The starting design is a 64-residue minibinder that lays one of its β-strands against an SH3 domain-containing protein from Enterobacterales. All structures and effects on binding described here are computed predictions, not laboratory measurements.

Target: MNSLAKVIKEHRSSYPNPITLRENEIVMISHCDLEWRGWIWIRQSSGNAGWAPQQIFTLSAPDRGICTENYTAYELSVAPGEVLTLEKKLNGWFWACNKSGESGWVPEENLMNISK

Starting design: MELVREVERYGYYFKIYYYEEQDYYVVYYKDKDDGGKYNFFMAPASDYYDLDDLIYEVYLWITR

A model of the two together, with the target as the first chain:
């Protein structure tokens, strides 16, 4: 059963072209997020790059990962007062769904859980 | 890339590599009683003066 949350602070997407990864895809890893622990900057063979949670990789080398599941970095833009369904959480972000059926990542600090 | 620490602590084996080009650590860890493969944890090296603090943070990460 998914939790409900109320948006208490605006979040706008920072990335117009979020990466999308496939299970078994090989990526290069260049660095870690300085603020958000557990997010690593990866680069696909196509040249696309973006943040991904380290939990979805195994390493074949310190700078090379293999995806263990499908993933998208898409962020959901939300305004205060919106109610979201929370589906999962990774490294301080929720994968959430709005009333329009759009889903994406939202920082937990922008949300207040209102689940009964 | 340089191996800077290898230790058994908290019931896990840890191997810590320093990646000089991008200034971060990669910590490989494995439950000492598990025959499975190593998992990993990455963090900016600038966050750690003492590698014992890094090892403890990885332990917290594992048990969260």
């Amino acid at each position: 059963m998914n939790s409900l949350a109320k948006v208490i602070k605006e979040h706008r997407s920072s990335y117009p072209n979020p990466i999308t990864l496939r299970e078994n895809e090989i990526v290069m890893i260049s660095h870690c997020d300085l603020e958000w622990r557990g997010w690593i900057w990866i680069r696909q063979s196509s040249g696309n790059a973006g943040w991904a949670p380290q939990q979805i990789f195994t390493l074949s080398a310190p700078d090379r990962g293999i995806c263990t599941e499908n993933y998208t970095a898409y962020e959901l833009s939300v305004a205060p007062g919106e109610v979201l369904t929370l589906e999962k959480k990774l490294n301080g972000w929720f994968w959430a769904c709005n009333k329009s059926g759009e889903s994406g990542w939202v920082p937990e600090e922008n949300l207040m859980n209102i689940s009964k | 890339m340089e191996l800077v620490r290898e230790v058994e602590r908290y019931g896990y084996y840890f191997k810590i590599y320093y990646y000089e080009e991008q200034d971060y650590y990669v910590v490989y860890y494995k439950d000492k009683d598990d025959g499975g493969k190593y998992n990993f944890f990455m963090a900016p090296a600038s966050d750690y003066y003492d590698l014992d603090d890094l090892i403890y943070e990885v332990y917290l990460w594992i048990t969260r």

On the binder's fourth strand, F40 rests against target Q54, F57, T58 and L59. Binder M42 meets target I29, C32, I40 and L59 and forms a backbone hydrogen bond to Q54. Target R37 makes salt bridges with binder D47 and E57, while W61, on the binder's helix, covers target G38, Q54 and Q55. This design is the first lead, and each variant is made from the current lead.

## Variant 1

Relative to the current lead, V26E with K37A is predicted to bind worse. Binder V26, on the third strand, grazes target L59 and P62, while binder loop residue K37 has no stable contact. The variant cannot be placed confidently, perhaps because a charge suits that nonpolar patch poorly.

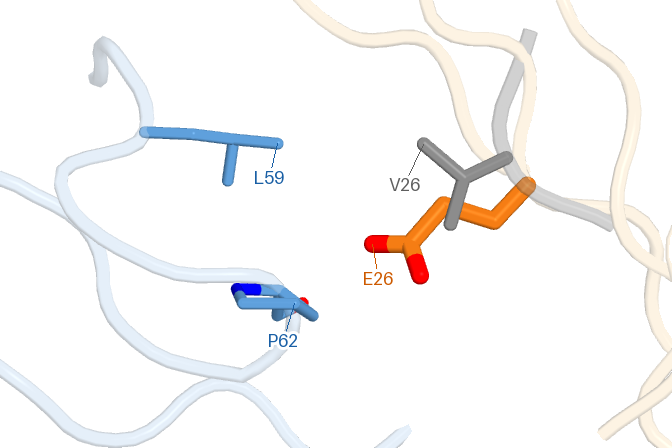
V26E beside target L59 and P62, with the old side chain gray, the new one orange and target residues blue. Here and below, any dashes link polar atoms that lie close in one sampled model; the text goes by what most predictions agree on, which may be fewer bonds.

## Variant 2

Predicted binding after K37L and A43T is weaker. Binder A43, on the fourth strand, lies against target R37, where a branched threonine may be crowded. No reliable complex emerges to confirm this.

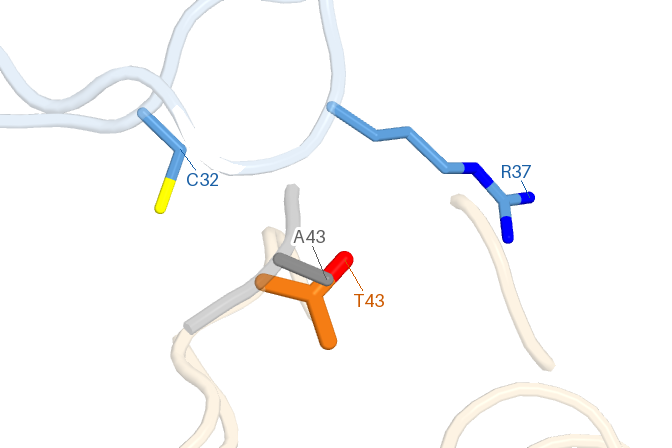
A43T near target C32 and R37.

## Variant 3

Introducing F41Y and D47W is expected to raise binding. On the fourth strand, Y41 stays against target R37 and adds a hydrogen bond to it. In the following loop, W47 gives up the salt bridge but covers target L34 and R37 and hydrogen-bonds to the L34 backbone. Aromatic rings suit arginine's flat charged group, and binder E57 still supplies a countercharge. This variant becomes the current lead.

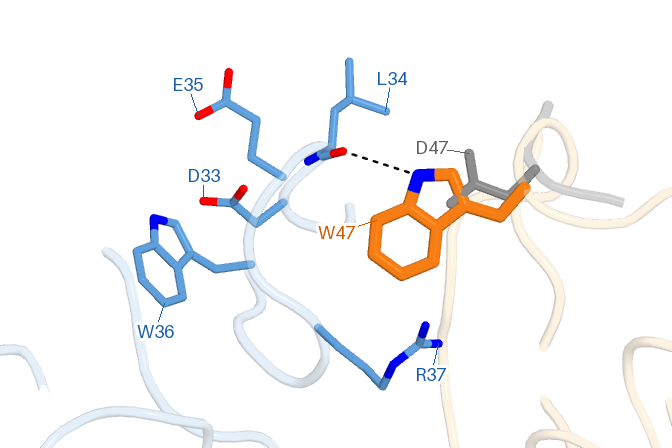
D47W beside the target segment from D33 to R37.

## Variant 4

Together, Q22R, D31N and W47D are a predicted loss for binding. Binder loop residue R22 settles against target S30, and binder position 31 remains out of contact. D47 recovers its salt bridge to target R37 but loses the contacts with L34, and binder Y41 loses its hydrogen bond. This suggests that covering the target loop is worth more than another charge pair.

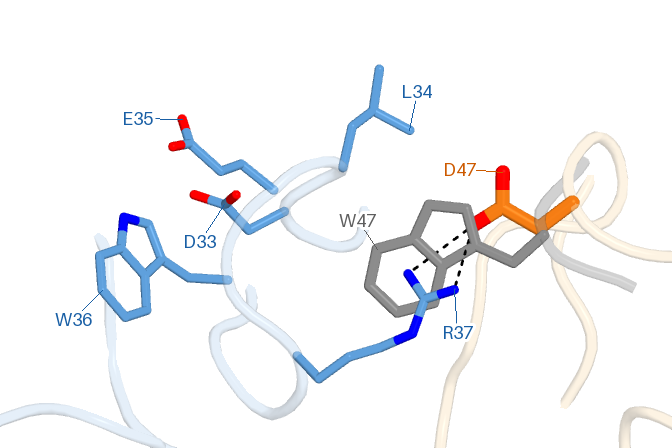
W47D near target L34 and R37.

## Variant 5

For Y19F, Y24F and P44S, the computed consequence is poorer complex formation. Removing the tyrosine hydroxyls on the second and third strands eliminates hydrogen bonds to target D63 and the P62 backbone, respectively. Binder S44 only skims target C32 and L34, where proline fits closely. Any of these losses could contribute.

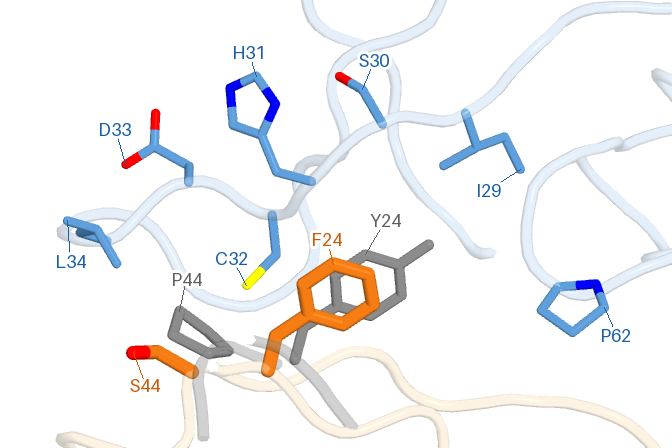
Y24F and P44S among target S30, H31, C32, L34 and P62.

## Variant 6

Calculations indicate that Y28W, F40A and E57Y strongly disfavor complex formation. In the lead, binder Y28 and F40 both touch target L59, and E57 pairs with target R37. The variant has no dependable placement, plausibly because it loses both a central ring and a countercharge.

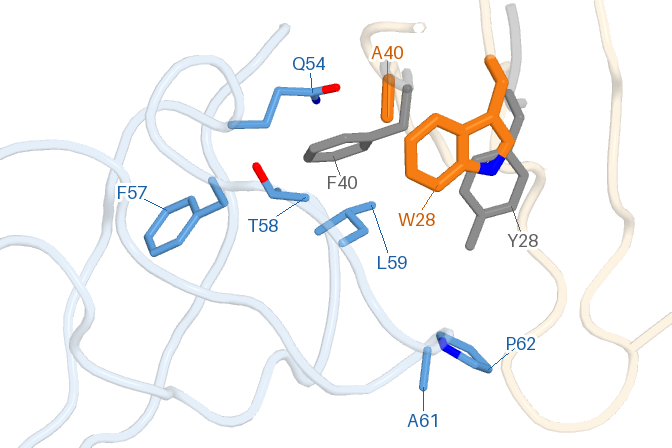
F40A and Y28W near target Q54, F57 and L59.

## Variant 7

Compared with the current lead, F40T with Y41H and W47E is predicted to bind far worse. The mutations remove the ring facing target F57 and L59 and replace the large aromatics around target R37. No clear binding mode remains, possibly because smaller, more polar side chains cover these surfaces poorly.

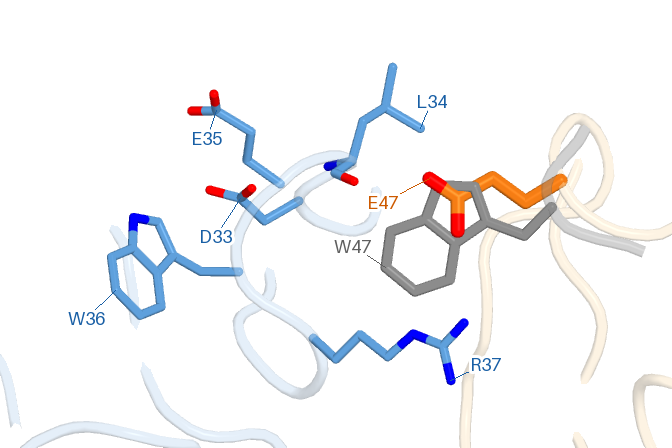
W47E beside target L34 and R37.

## Variant 8

Modelled binding after Q22K, M42T and W61F is much weaker. In the lead, binder Q22 is peripheral, M42 meets target I29, I40 and L59, and W61 spans target R37, G38, Q54, Q55 and N91. Shrinking the latter two may leave gaps, but the new complex is too uncertain to show this.

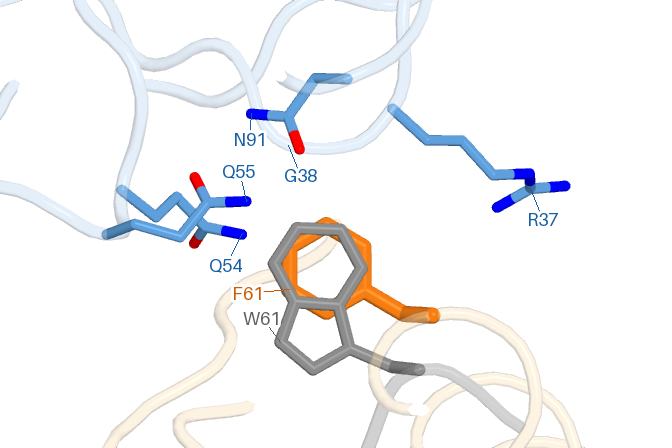
W61F among target R37, G38, Q54, Q55 and N91.

## Variant 9

Introducing V26F, F40Y and P44M is expected to lower binding sharply. The original residues fit against target P62, the patch around F57, and C32 and L34, respectively. Every replacement is larger, so crowding may explain why no convincing complex is found.

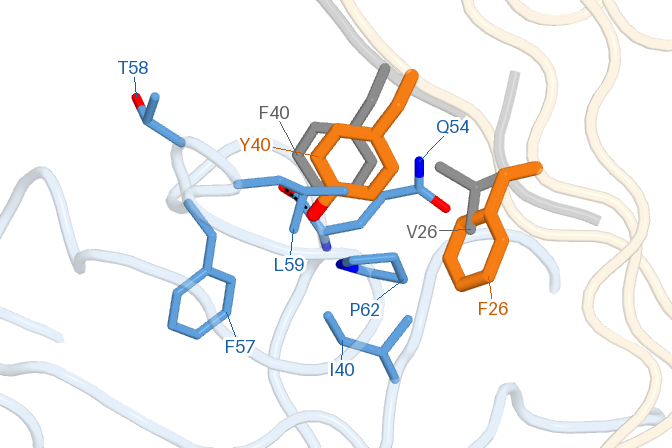
F40Y and V26F near target F57, L59 and P62.

## Variant 10

V26I, M42I and R64Q amount to a predicted gain for binding. Binder I26 keeps a nonpolar contact with target P62, now with an extra carbon. I42 retains the backbone hydrogen bond to target Q54 and the contact with L59, but no longer reaches I29 or I40. The binder's terminal residue loses a glancing contact with target Q55.

Elsewhere, binder Y19 gains contact with target P62, and binder Q22 hydrogen-bonds to the target I29 backbone, suggesting better overall seating. All three mutations are carried forward.

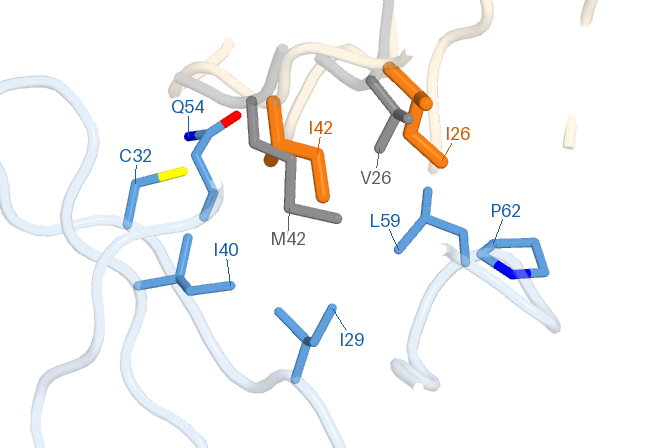
M42I and V26I among target I29, I40, Q54, L59 and P62.

## Variant 11

The computed effect of Y24T, Y28F and W61F is a loss of binding strength. Binder Y24 touches target I29, H31 and C32 and hydrogen-bonds to the P62 backbone, whereas the short threonine only brushes C32. Binder F28 still meets target L59, while F61 keeps only target Q55. Reduced reach at position 24 is a plausible contributor.

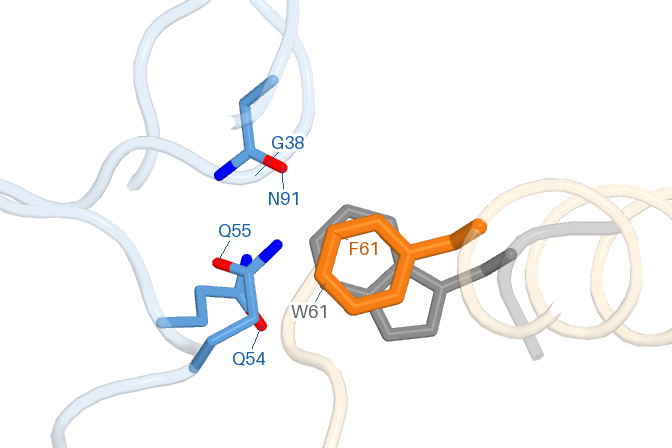
W61F near target G38, Q54, Q55 and N91.

## Variant 12

By calculation, F40I, Y48Q and W61S heavily disfavor the complex. Binder loop residue Y48 scarcely reaches target R37, so losing the rings at 40 and 61, both against target Q54, seems the likelier cause. The new contacts cannot be assigned with confidence.

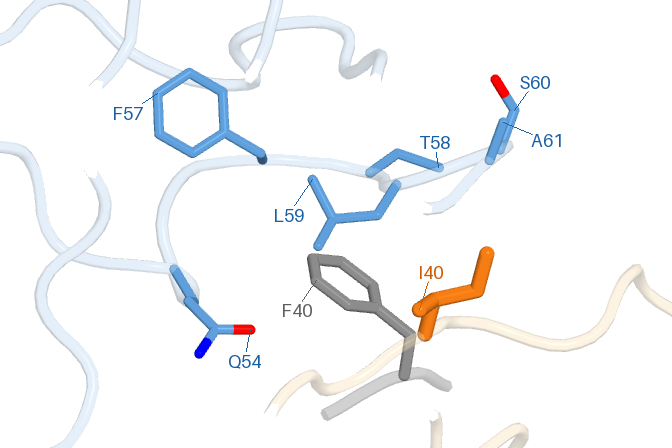
F40I beside target Q54, F57, T58 and L59.

## Variant 13

Relative to the current lead, S46R with Y48F and E57D is predicted to bind worse. Binder loop position 46 still only grazes target L34, and F48 loses its faint contact with target R37. The shorter D57 keeps the salt bridge to R37 and adds a backbone hydrogen bond. These local contacts do not explain the result, although binder Y19 and Q22 lose hydrogen bonds elsewhere.

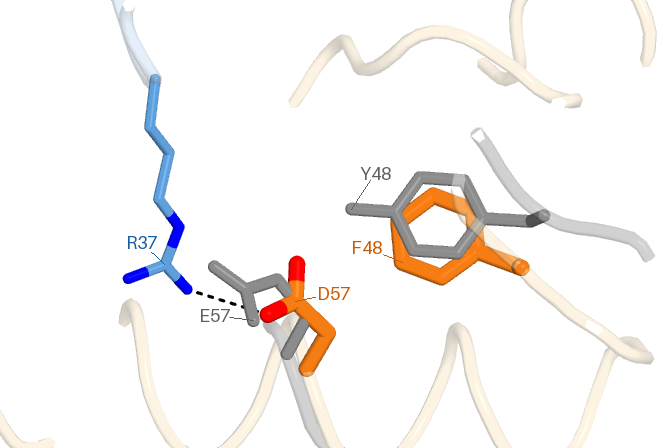
E57D and Y48F around target R37.

## Variant 14

Computed binding after Q22K, Y24W and D33E is weaker. The hydrogen bond from binder position 22 moves from the backbone of target I29 to that of S30. Binder W24 touches target I29, S30, H31 and D63 but lacks tyrosine's hydrogen bond to P62, and binder position 33 stays out of contact. Extra ring surface may not compensate for a well-placed hydroxyl.

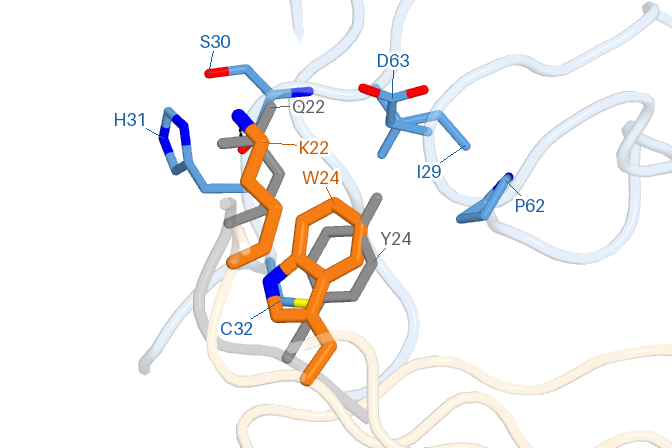
Y24W and Q22K near target I29, S30, H31, P62 and D63.

## Variant 15

Introducing K37P, V58T and W61F is expected to strengthen binding. Neither binder loop position 37 nor helix position 58 makes steady contact before or after. F61 retains target Q55 but releases G38, Q54 and N91, and binder Q64 now hydrogen-bonds to the side chain and backbone of target N91.

The smaller ring may make room for Q64. However, W61F also appears in unfavorable variants 8 and 11, so it cannot be credited alone. This variant becomes the current lead.

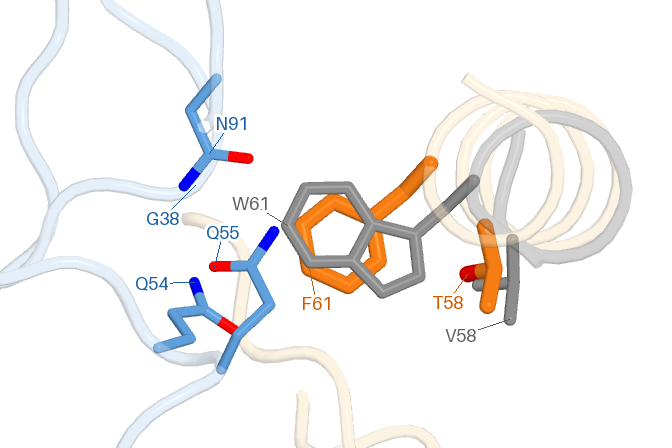
W61F and V58T with target G38, Q54, Q55 and N91.

## Variant 16

M1R, Q22F and F40S are a large predicted loss for binding. In the lead, binder M1 touches target P62, Q22 bonds to the target I29 backbone, and F40 covers the patch around target F57. Each mutation swaps polar for nonpolar character or the reverse, which may be why no trustworthy placement results.

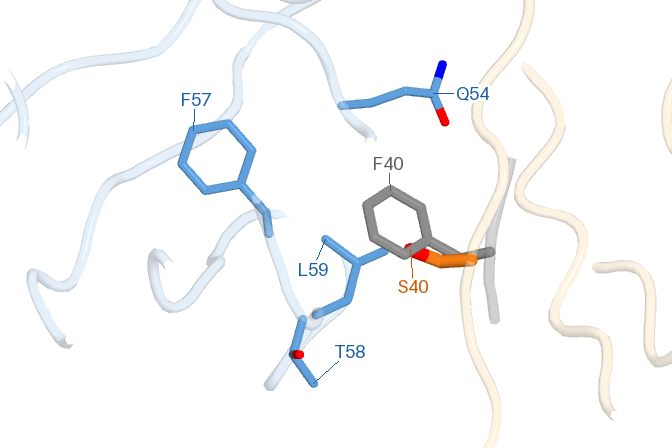
F40S beside target Q54, F57, T58 and L59.

## Variant 17

For Y24N, A43L and F61S, the modelled consequence is much poorer complex formation. The binder loses its rings against target I29 and Q55 and gains bulk where A43 just reaches target C32. Gaps and crowding are both possible, but the bound arrangement is unresolved.

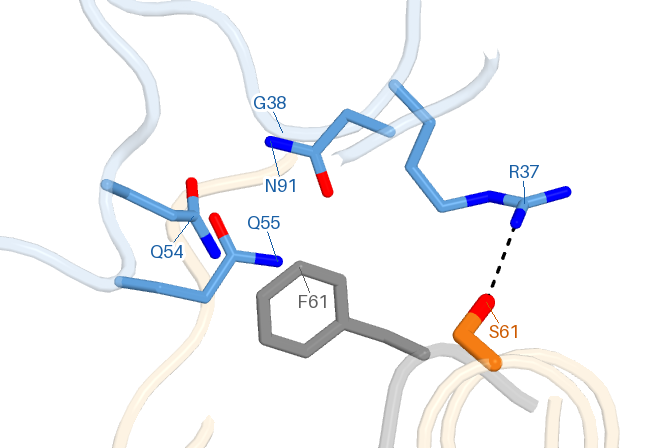
F61S near target Q54, Q55 and N91.

## The resulting design

Variant 15 is the best overall, with a confidently modelled interface and far better predicted binding than the start. It carries V26I, K37P, F41Y, M42I, D47W, V58T, W61F and R64Q.

Final design: MELVREVERYGYYFKIYYYEEQDYYIVYYKDKDDGGPYNFYIAPASWYYDLDDLIYETYLFITQ

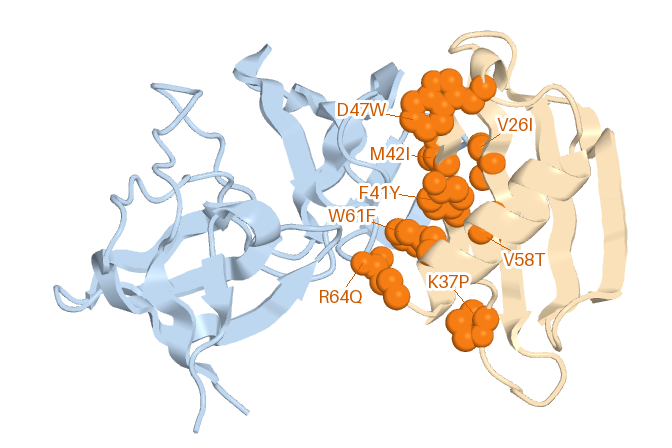
The final complex, with the target pale blue, the binder pale orange and side chains that differ from the start as orange spheres.

Because every variant combines mutations, preferences at single positions are inferences. The predictions favor a nonpolar center against target L59, formed by binder Y28, F40 and I42, with a backbone hydrogen bond from position 42 to target Q54. Binder I26 and P44 extend this surface to target P62, C32 and L34. Around target R37, they favor tryptophan at binder position 47, introduced together with Y41, and glutamate at 57. At the edges, they favor hydrogen-bonding side chains at binder Y19, Q22, Y24 and Q64, and an aromatic ring at 61 against target Q55.

The clearest change to avoid is replacing binder F40, since every variant that does so is predicted to bind far worse. The predictions also disfavor combinations that replace binder Y24 or P44, enlarge A43, put an acid at 26 or 47, or shrink position 61 to serine.